# Shaping a minibinder against a pyrophosphokinase

The surface this binder covers has a floor of β-strands carrying both nonpolar and acidic side chains, bordered by loops that present a tryptophan among charged residues. It belongs to 2-amino-4-hydroxy-6-hydroxymethyldihydropteridine pyrophosphokinase, a folate-pathway enzyme, here from Bacteroidota.

Target sequence: MDLDLKVAYLLLGSNLGERERYLEDALKSINQKVGRVFAISAIYETAAWGKIDQPSFLNLAIGIETHLTAFELLDNVLDIEASLGRIRHEKWGARLIDIDIIFYGDEIVNEGDKLIIPHPEMHRRKFVLEPLNEIAAEFKHPVLKKSVSEILTTLTDSLTVEKR

Starting binder, 79 residues: QSLEEFRRRLEREADEYDEYLHRLRRWRQGDPEADKLVNEAFKLMREWWRASQKSPEAGEETARKVEELMEKIRERFGQ

In silico complex, binder last:
Amino acid sequence: MDLDLKVAYLLLGSNLGERERYLEDALKSINQKVGRVFAISAIYETAAWGKIDQPSFLNLAIGIETHLTAFELLDNVLDIEASLGRIRHEKWGARLIDIDIIFYGDEIVNEGDKLIIPHPEMHRRKFVLEPLNEIAAEFKHPVLKKSVSEILTTLTDSLTVEKR
Amino acid sequence: QSLEEFRRRLEREADEYDEYLHRLRRWRQGDPEADKLVNEAFKLMREWWRASQKSPEAGEETARKVEELMEKIRERFGQ
Repeated sequence: MDLDLKVAYLLLGSNLGERERYLEDALKSINQKVGRVFAISAIYETAAWGKIDQPSFLNLAIGIETHLTAFELLDNVLDIEASLGRIRHEKWGARLIDIDIIFYGDEIVNEGDKLIIPHPEMHRRKFVLEPLNEIAAEFKHPVLKKSVSEILTTLTDSLTVEKR
Repeated sequence: QSLEEFRRRLEREADEYDEYLHRLRRWRQGDPEADKLVNEAFKLMREWWRASQKSPEAGEETARKVEELMEKIRERFGQ
């Protein structure tokens, strides 16, 4: 066992522009700069309850092996988001790619507004749990003491997702 | 110095609103009410930013409107 190597699970999302291309570019950047991608889910598209002005989100989950600390991982993820995705002509409004840290090993991090791991909303949304369950069903949430599959089974989120 | 301090504070405030609104859209994806309110908020923030570039005083009314809308959004969706 490599004591310096950590398994992390990330969620990638895009809802604007060439969504699949932005996901693919983010994957390449993660693999080059952050760590080896060892698992990739299918892409899931989030349904809408009614009309929305922007395209639906595409989401996918990945498993990575990394030597980065949790904060170094955050810094790299934010850098990748910035380099690939934010349009600044109007100053604010468009974001082309989101990269969320869901798990970092079995660590529990609570650094206020800067970093919370496991992600505090991960257990409430199908758009996270469906792709994550595909690649990490047996992974245990270090706070809830339940596997991803157990959390998904009891989830009451009414917003459905579709595997593409 | 005071003008530079104002501009730095303005940019930090705008970045905080931007991050919150994108997290809301991200984590409430598929919800048309969240989508509508986030779009309204970004439109109002751009008005606020443009007015504030003219002078701090020119931006005061839109700043108040942004704060009121953000408070409404936080009450509706939490946090």

All structures and outcomes here come from computation, so they are plausible predictions that no experiment has checked.

The binder's first helix sets R26 and W27 against the floor around target D100, and both its helices flank the loop carrying target W92. Each new design mutates the working design, meaning the best so far, and is compared with it.

## The tryptophan loop and its surroundings

What does F42W do in the second helix, where binder F42 rests against target W92 and G93? The design is predicted to bind more tightly and becomes the working design. W42 keeps those neighbors and reaches target A94, while binder D18 gains a salt bridge to target R86. The larger ring probably covers the loop more fully.

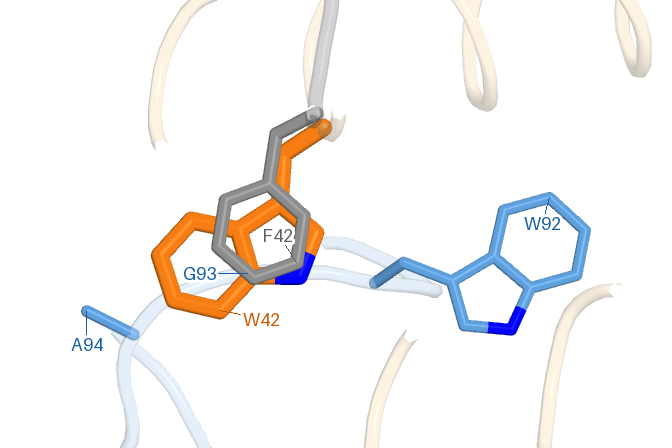
F42W beside target W92, G93 and A94, with the old side chain gray, the new one orange and target residues blue. Each close-up shows one of several predicted models, with close polar atoms joined by dashes; some don't hold up in repeat predictions, and the text doesn't count them.

How does E19W fare, given that binder E19 forms a salt bridge with target R95? Predicted binding is essentially unchanged, and E19 stays. The tryptophan lies against target L78 and K114, and binder E16 pairs with that lysine, perhaps offsetting the lost bridge.

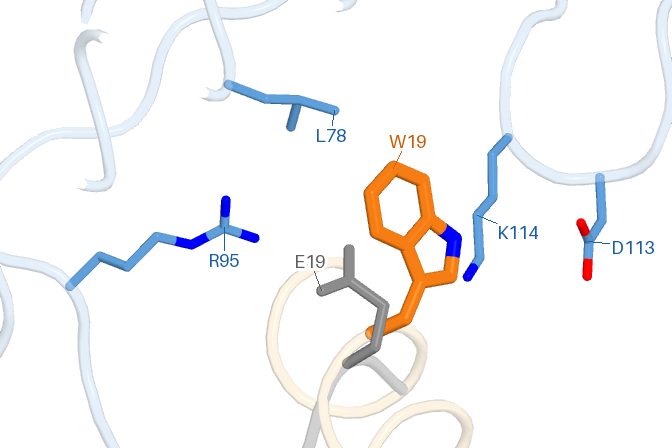
E19W with target L78, R95, D113 and K114.

What follows from H22N, which replaces a histidine hydrogen-bonded to target R95 and D98? The predicted effect is positive, and the mutation is kept. N22 bonds to the backbone of target G93 and R95, while binder R25 forms a salt bridge with target D98. A compact amide seems well suited to the loop's exposed main chain.

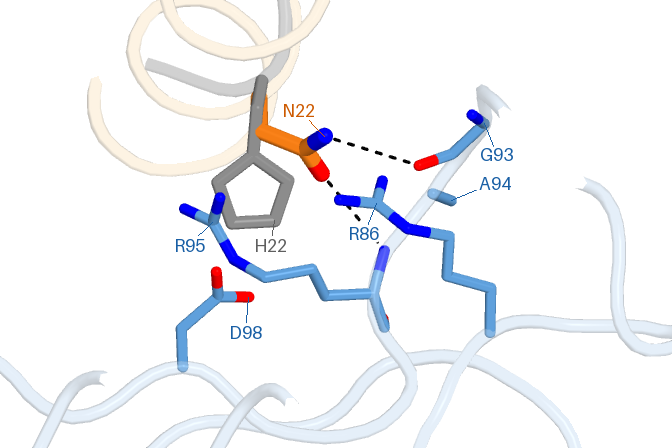
H22N with target R86, G93, A94, R95 and D98.

## The second helix and the edges of the interface

What happens when G30L, R46W and W49M come together? Binder G30 only grazes the target, R46 pairs with target E90 and bonds to the W92 backbone, and binder W49 leans on target W92. This design ranks worse and is dropped.

L30 makes a backbone hydrogen bond with the target's own W49, W46 lies along target E90 to W92 without the salt bridge, and M49 still meets target W92. Losing a flexible glycine or an aromatic ring could be costly, but the mutations cannot be judged separately.

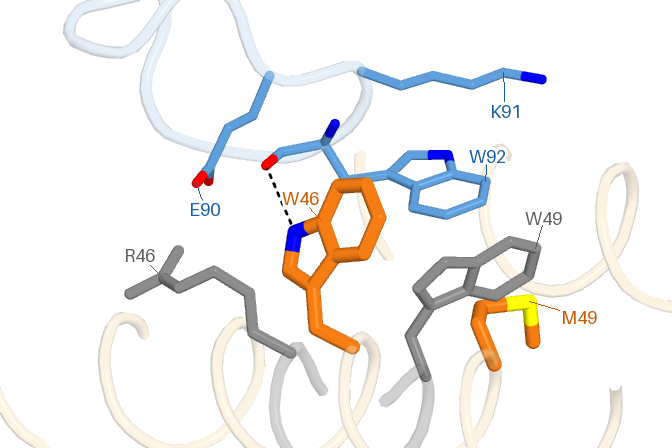
R46W and W49M with target E90, K91 and W92.

Does D35S matter, when binder D35 hydrogen-bonds to target Q54? The design ranks about the same, so D35 remains. Serine hardly reaches Q54, but a backbone bond forms between binder G30 and target W49, which may compensate.

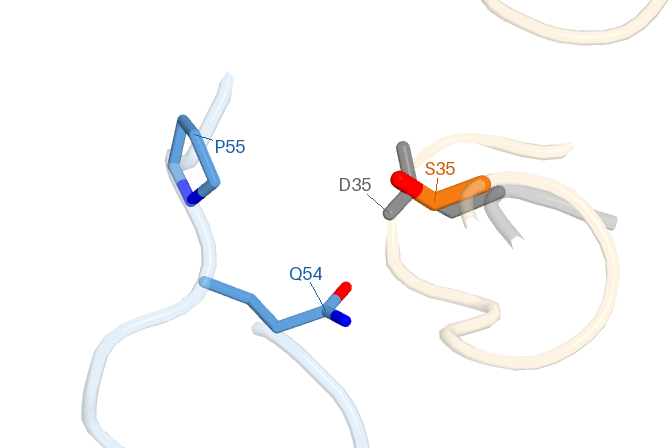
D35S near target Q54 and P55.

What do E11I, D15H and R46K do jointly? Binder E11 pairs with target K91, D15 hydrogen-bonds to target W92, and R46 engages target E90 and the W92 backbone. The predicted effect is neutral, and none is carried forward. I11 loses its salt bridge, H15 rests against W92, and K46 keeps only the bridge to E90. The lost polar contacts may be dispensable, or opposing effects may cancel.

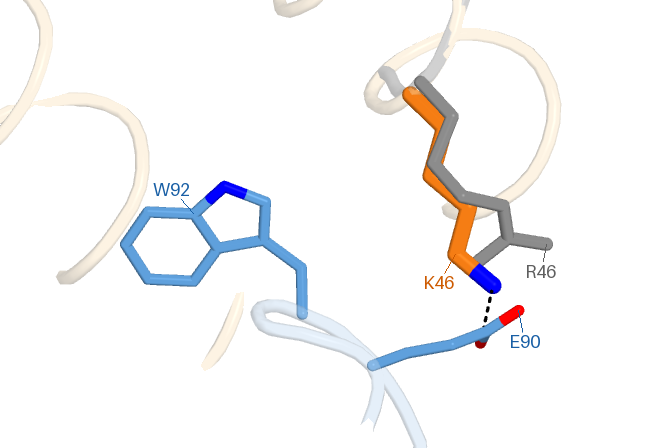
R46K with target E90 and W92.

And R46N alone, replacing that same arginine at target E90 and W92? Predicted binding is improved, and N46 joins the working design. It gives up the salt bridge but still touches E90, and it bonds to the backbone of both target K91 and W92. Binder W48 and W49 also gain contact with this loop. The short amide probably lets the helix settle against the main chain, which appears to matter more here than charge.

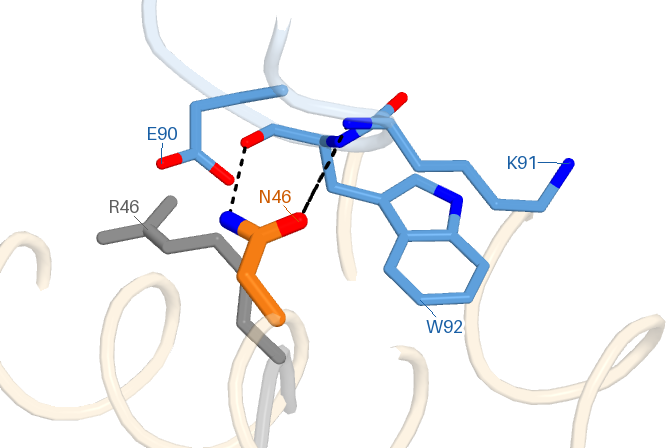
R46N with target E90, K91 and W92.

What comes of N39Q, lengthening an amide that hydrogen-bonds to target Q54? The ranking hardly moves, and N39 is retained. Glutamine touches Q54 without the bond, suggesting that the bond contributes little.

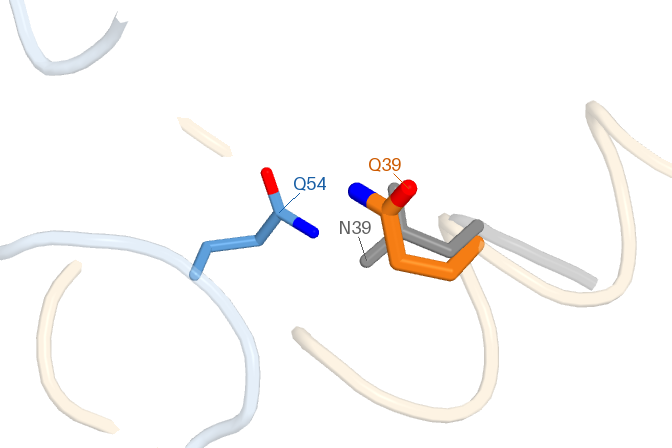
N39Q beside target Q54.

Does adding a charge through Q53E register, where binder Q53 has no lasting contact with the target? Predicted binding is unchanged, and the mutation is left out. Glutamate finds no steady partner either.

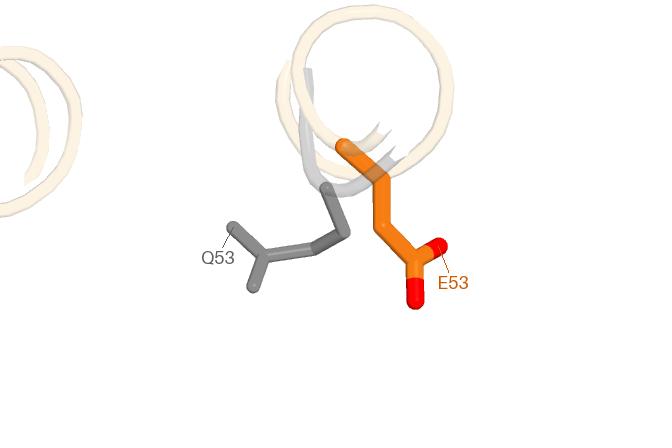
Q53E, with no target residue near enough to draw.

## The strand floor and its rim

How does the binder respond to E11V, W27T and W42Q together? Binder E11 and W42 contact the target's tryptophan loop, while W27 hydrogen-bonds to target D100 and nestles among H119, E121, M122, R125, F127 and V128. The design ranks far worse and is discarded.

The binder can no longer be placed reliably, so its new contacts are unknown. Removing two large interface rings is the likely cause, though no single mutation can be blamed.

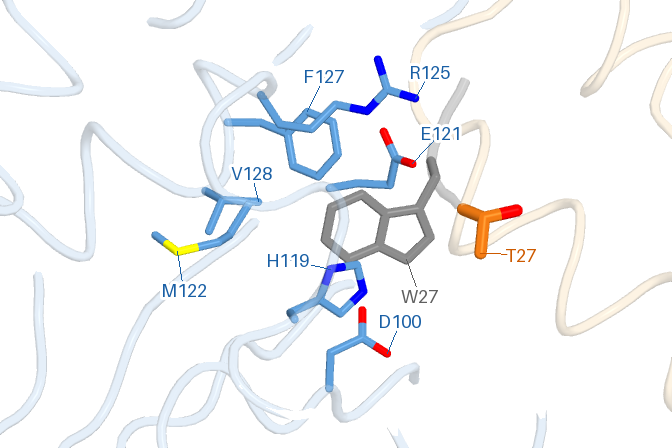
W27T with target D100, H119, E121, M122, R125, F127 and V128.

What about Q29N in the binder's connecting loop, where Q29 bonds to target T46 and N59 and touches F57 and F127? It is computed to be neutral, and Q29 stays. The shorter amide keeps only the F57 contact. The contacts do not explain why this costs so little.

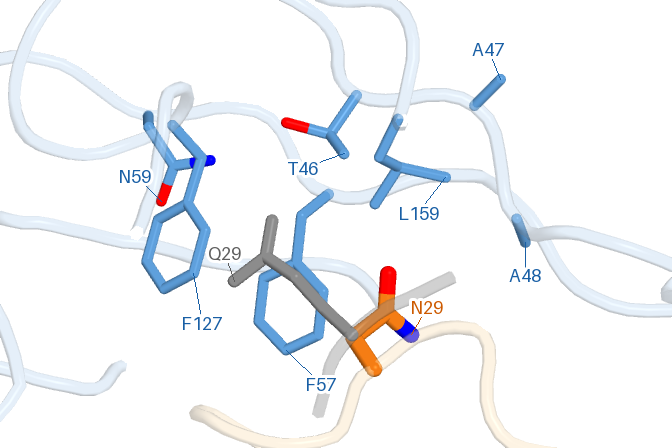
Q29N with target residues including T46, F57, N59 and F127.

How does D35S behave in the present working design, where binder D35 lies against target I52 and Q54? Again predicted binding is about the same, and D35 remains. Serine only skims target I52 to Q54, so this edge probably supplies little.

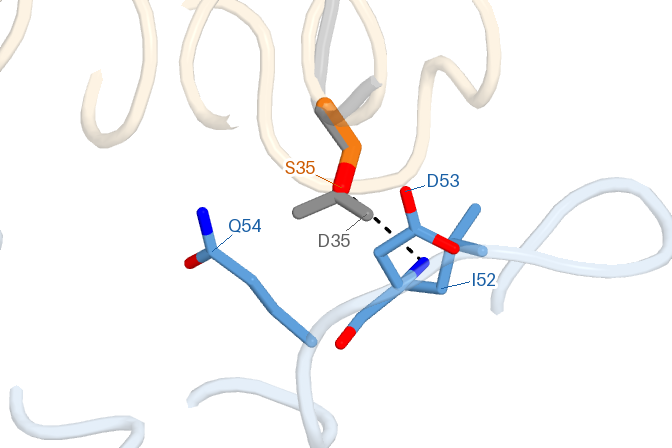
D35S with target I52, D53 and Q54.

What is the effect of R26I? Binder R26 lies across target F57 and D98, bonds to N59 and forms a salt bridge with D100. The design is predicted to bind more weakly and is set aside. In a shifted pose, I26 meets target L11, D100, H119, F127 and V128, much of the patch that binder W27 occupies in the working design. A short, β-branched side chain may fit the original site poorly.

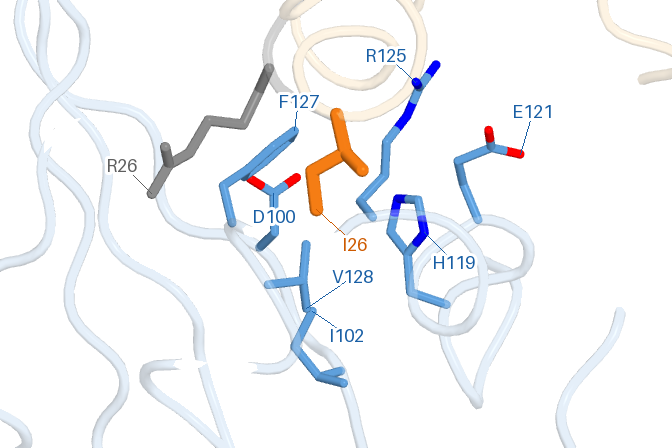
R26I, with the old binder laid onto the new pose, near target residues including D100, H119, F127 and V128.

What results from combining A14F, R26M and N39Q? Binder A14 touches target W92, R26 spans target F57, N59, D98 and D100, and N39 bonds to target Q54. The combination is computed to be favorable, and all three enter the working design.

F14 offers W92 an aromatic ring, M26 lies over target L11, G13, F57 and D98, and Q39 has no stable contact. Binder R23 now pairs with target E81 and D100, although it also nears the like-charged R95. Flexible methionine may fit the floor where isoleucine does not, with R23 taking over the pairing to D100. N39Q alone is neutral, which points toward the other two mutations without separating them.

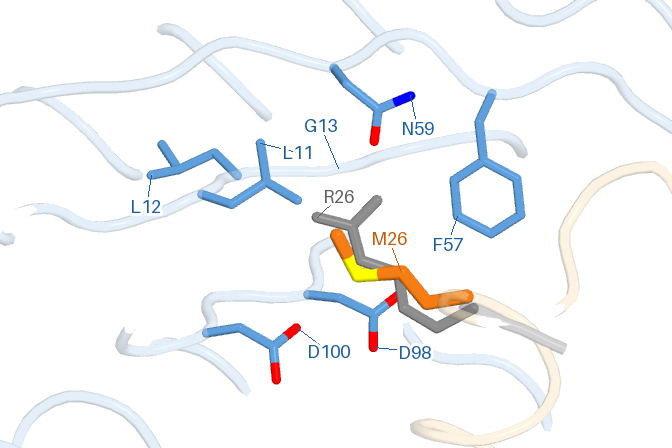
R26M with target L11, L12, G13, F57, N59, D98 and D100.

Does Q79E have an influence from the binder's C-terminus, where Q79 makes no persistent target contact? The design ranks about level, and Q79 stays. E79 likewise forms no steady contact, which probably explains the result.

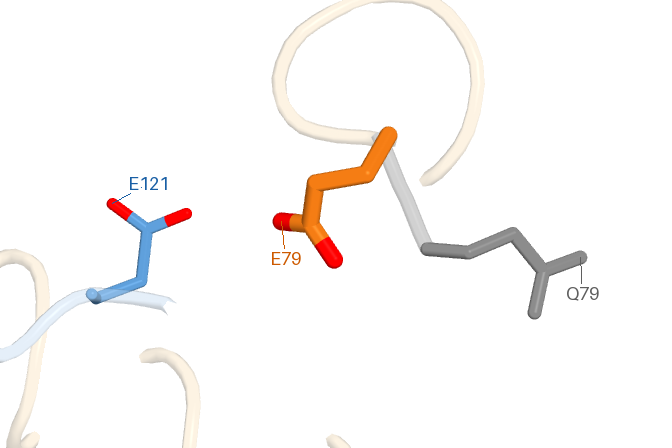
Q79E and target E121, with the old binder laid onto the new pose.

## The whole interface

The best design carries A14F, H22N, R26M, N39Q, F42W and R46N. It ranks far better than the start, and its interface is predicted with confidence.

Final sequence: QSLEEFRRRLEREFDEYDEYLNRLRMWRQGDPEADKLVQEAWKLMNEWWRASQKSPEAGEETARKVEELMEKIRERFGQ

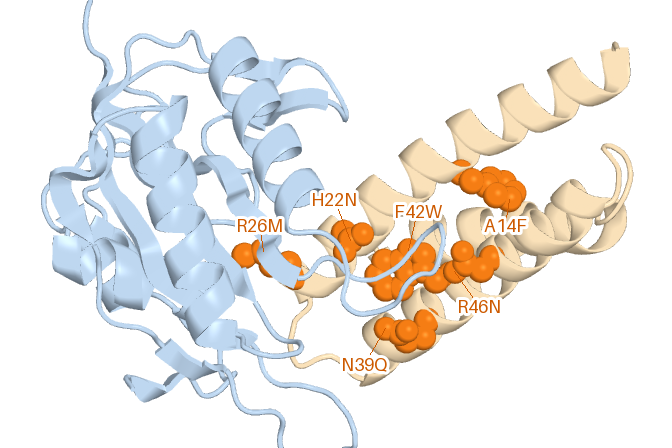
The final complex, with the target pale blue, the binder pale orange and side chains that differ from the start as orange spheres.

The predictions favor a binder that surrounds target W92 with large nonpolar side chains, notably tryptophan at binder position 42, supported by F14, M45, W48 and W49. They also favor short amides at binder positions 22 and 46, which hydrogen-bond to that loop's backbone.

On the floor, the favored arrangement has binder W27 among target H119, F127 and V128, a flexible side chain such as methionine at 26, and an arginine within reach of target D100. Binder positions 19, 29, 35, 39, 53 and 79 tolerate the mutations tried, with no predicted gain from any of them alone. The predictions argue against isoleucine at 26, against combining G30L, R46W and W49M, and most strongly against shrinking both W27 and W42 alongside E11V.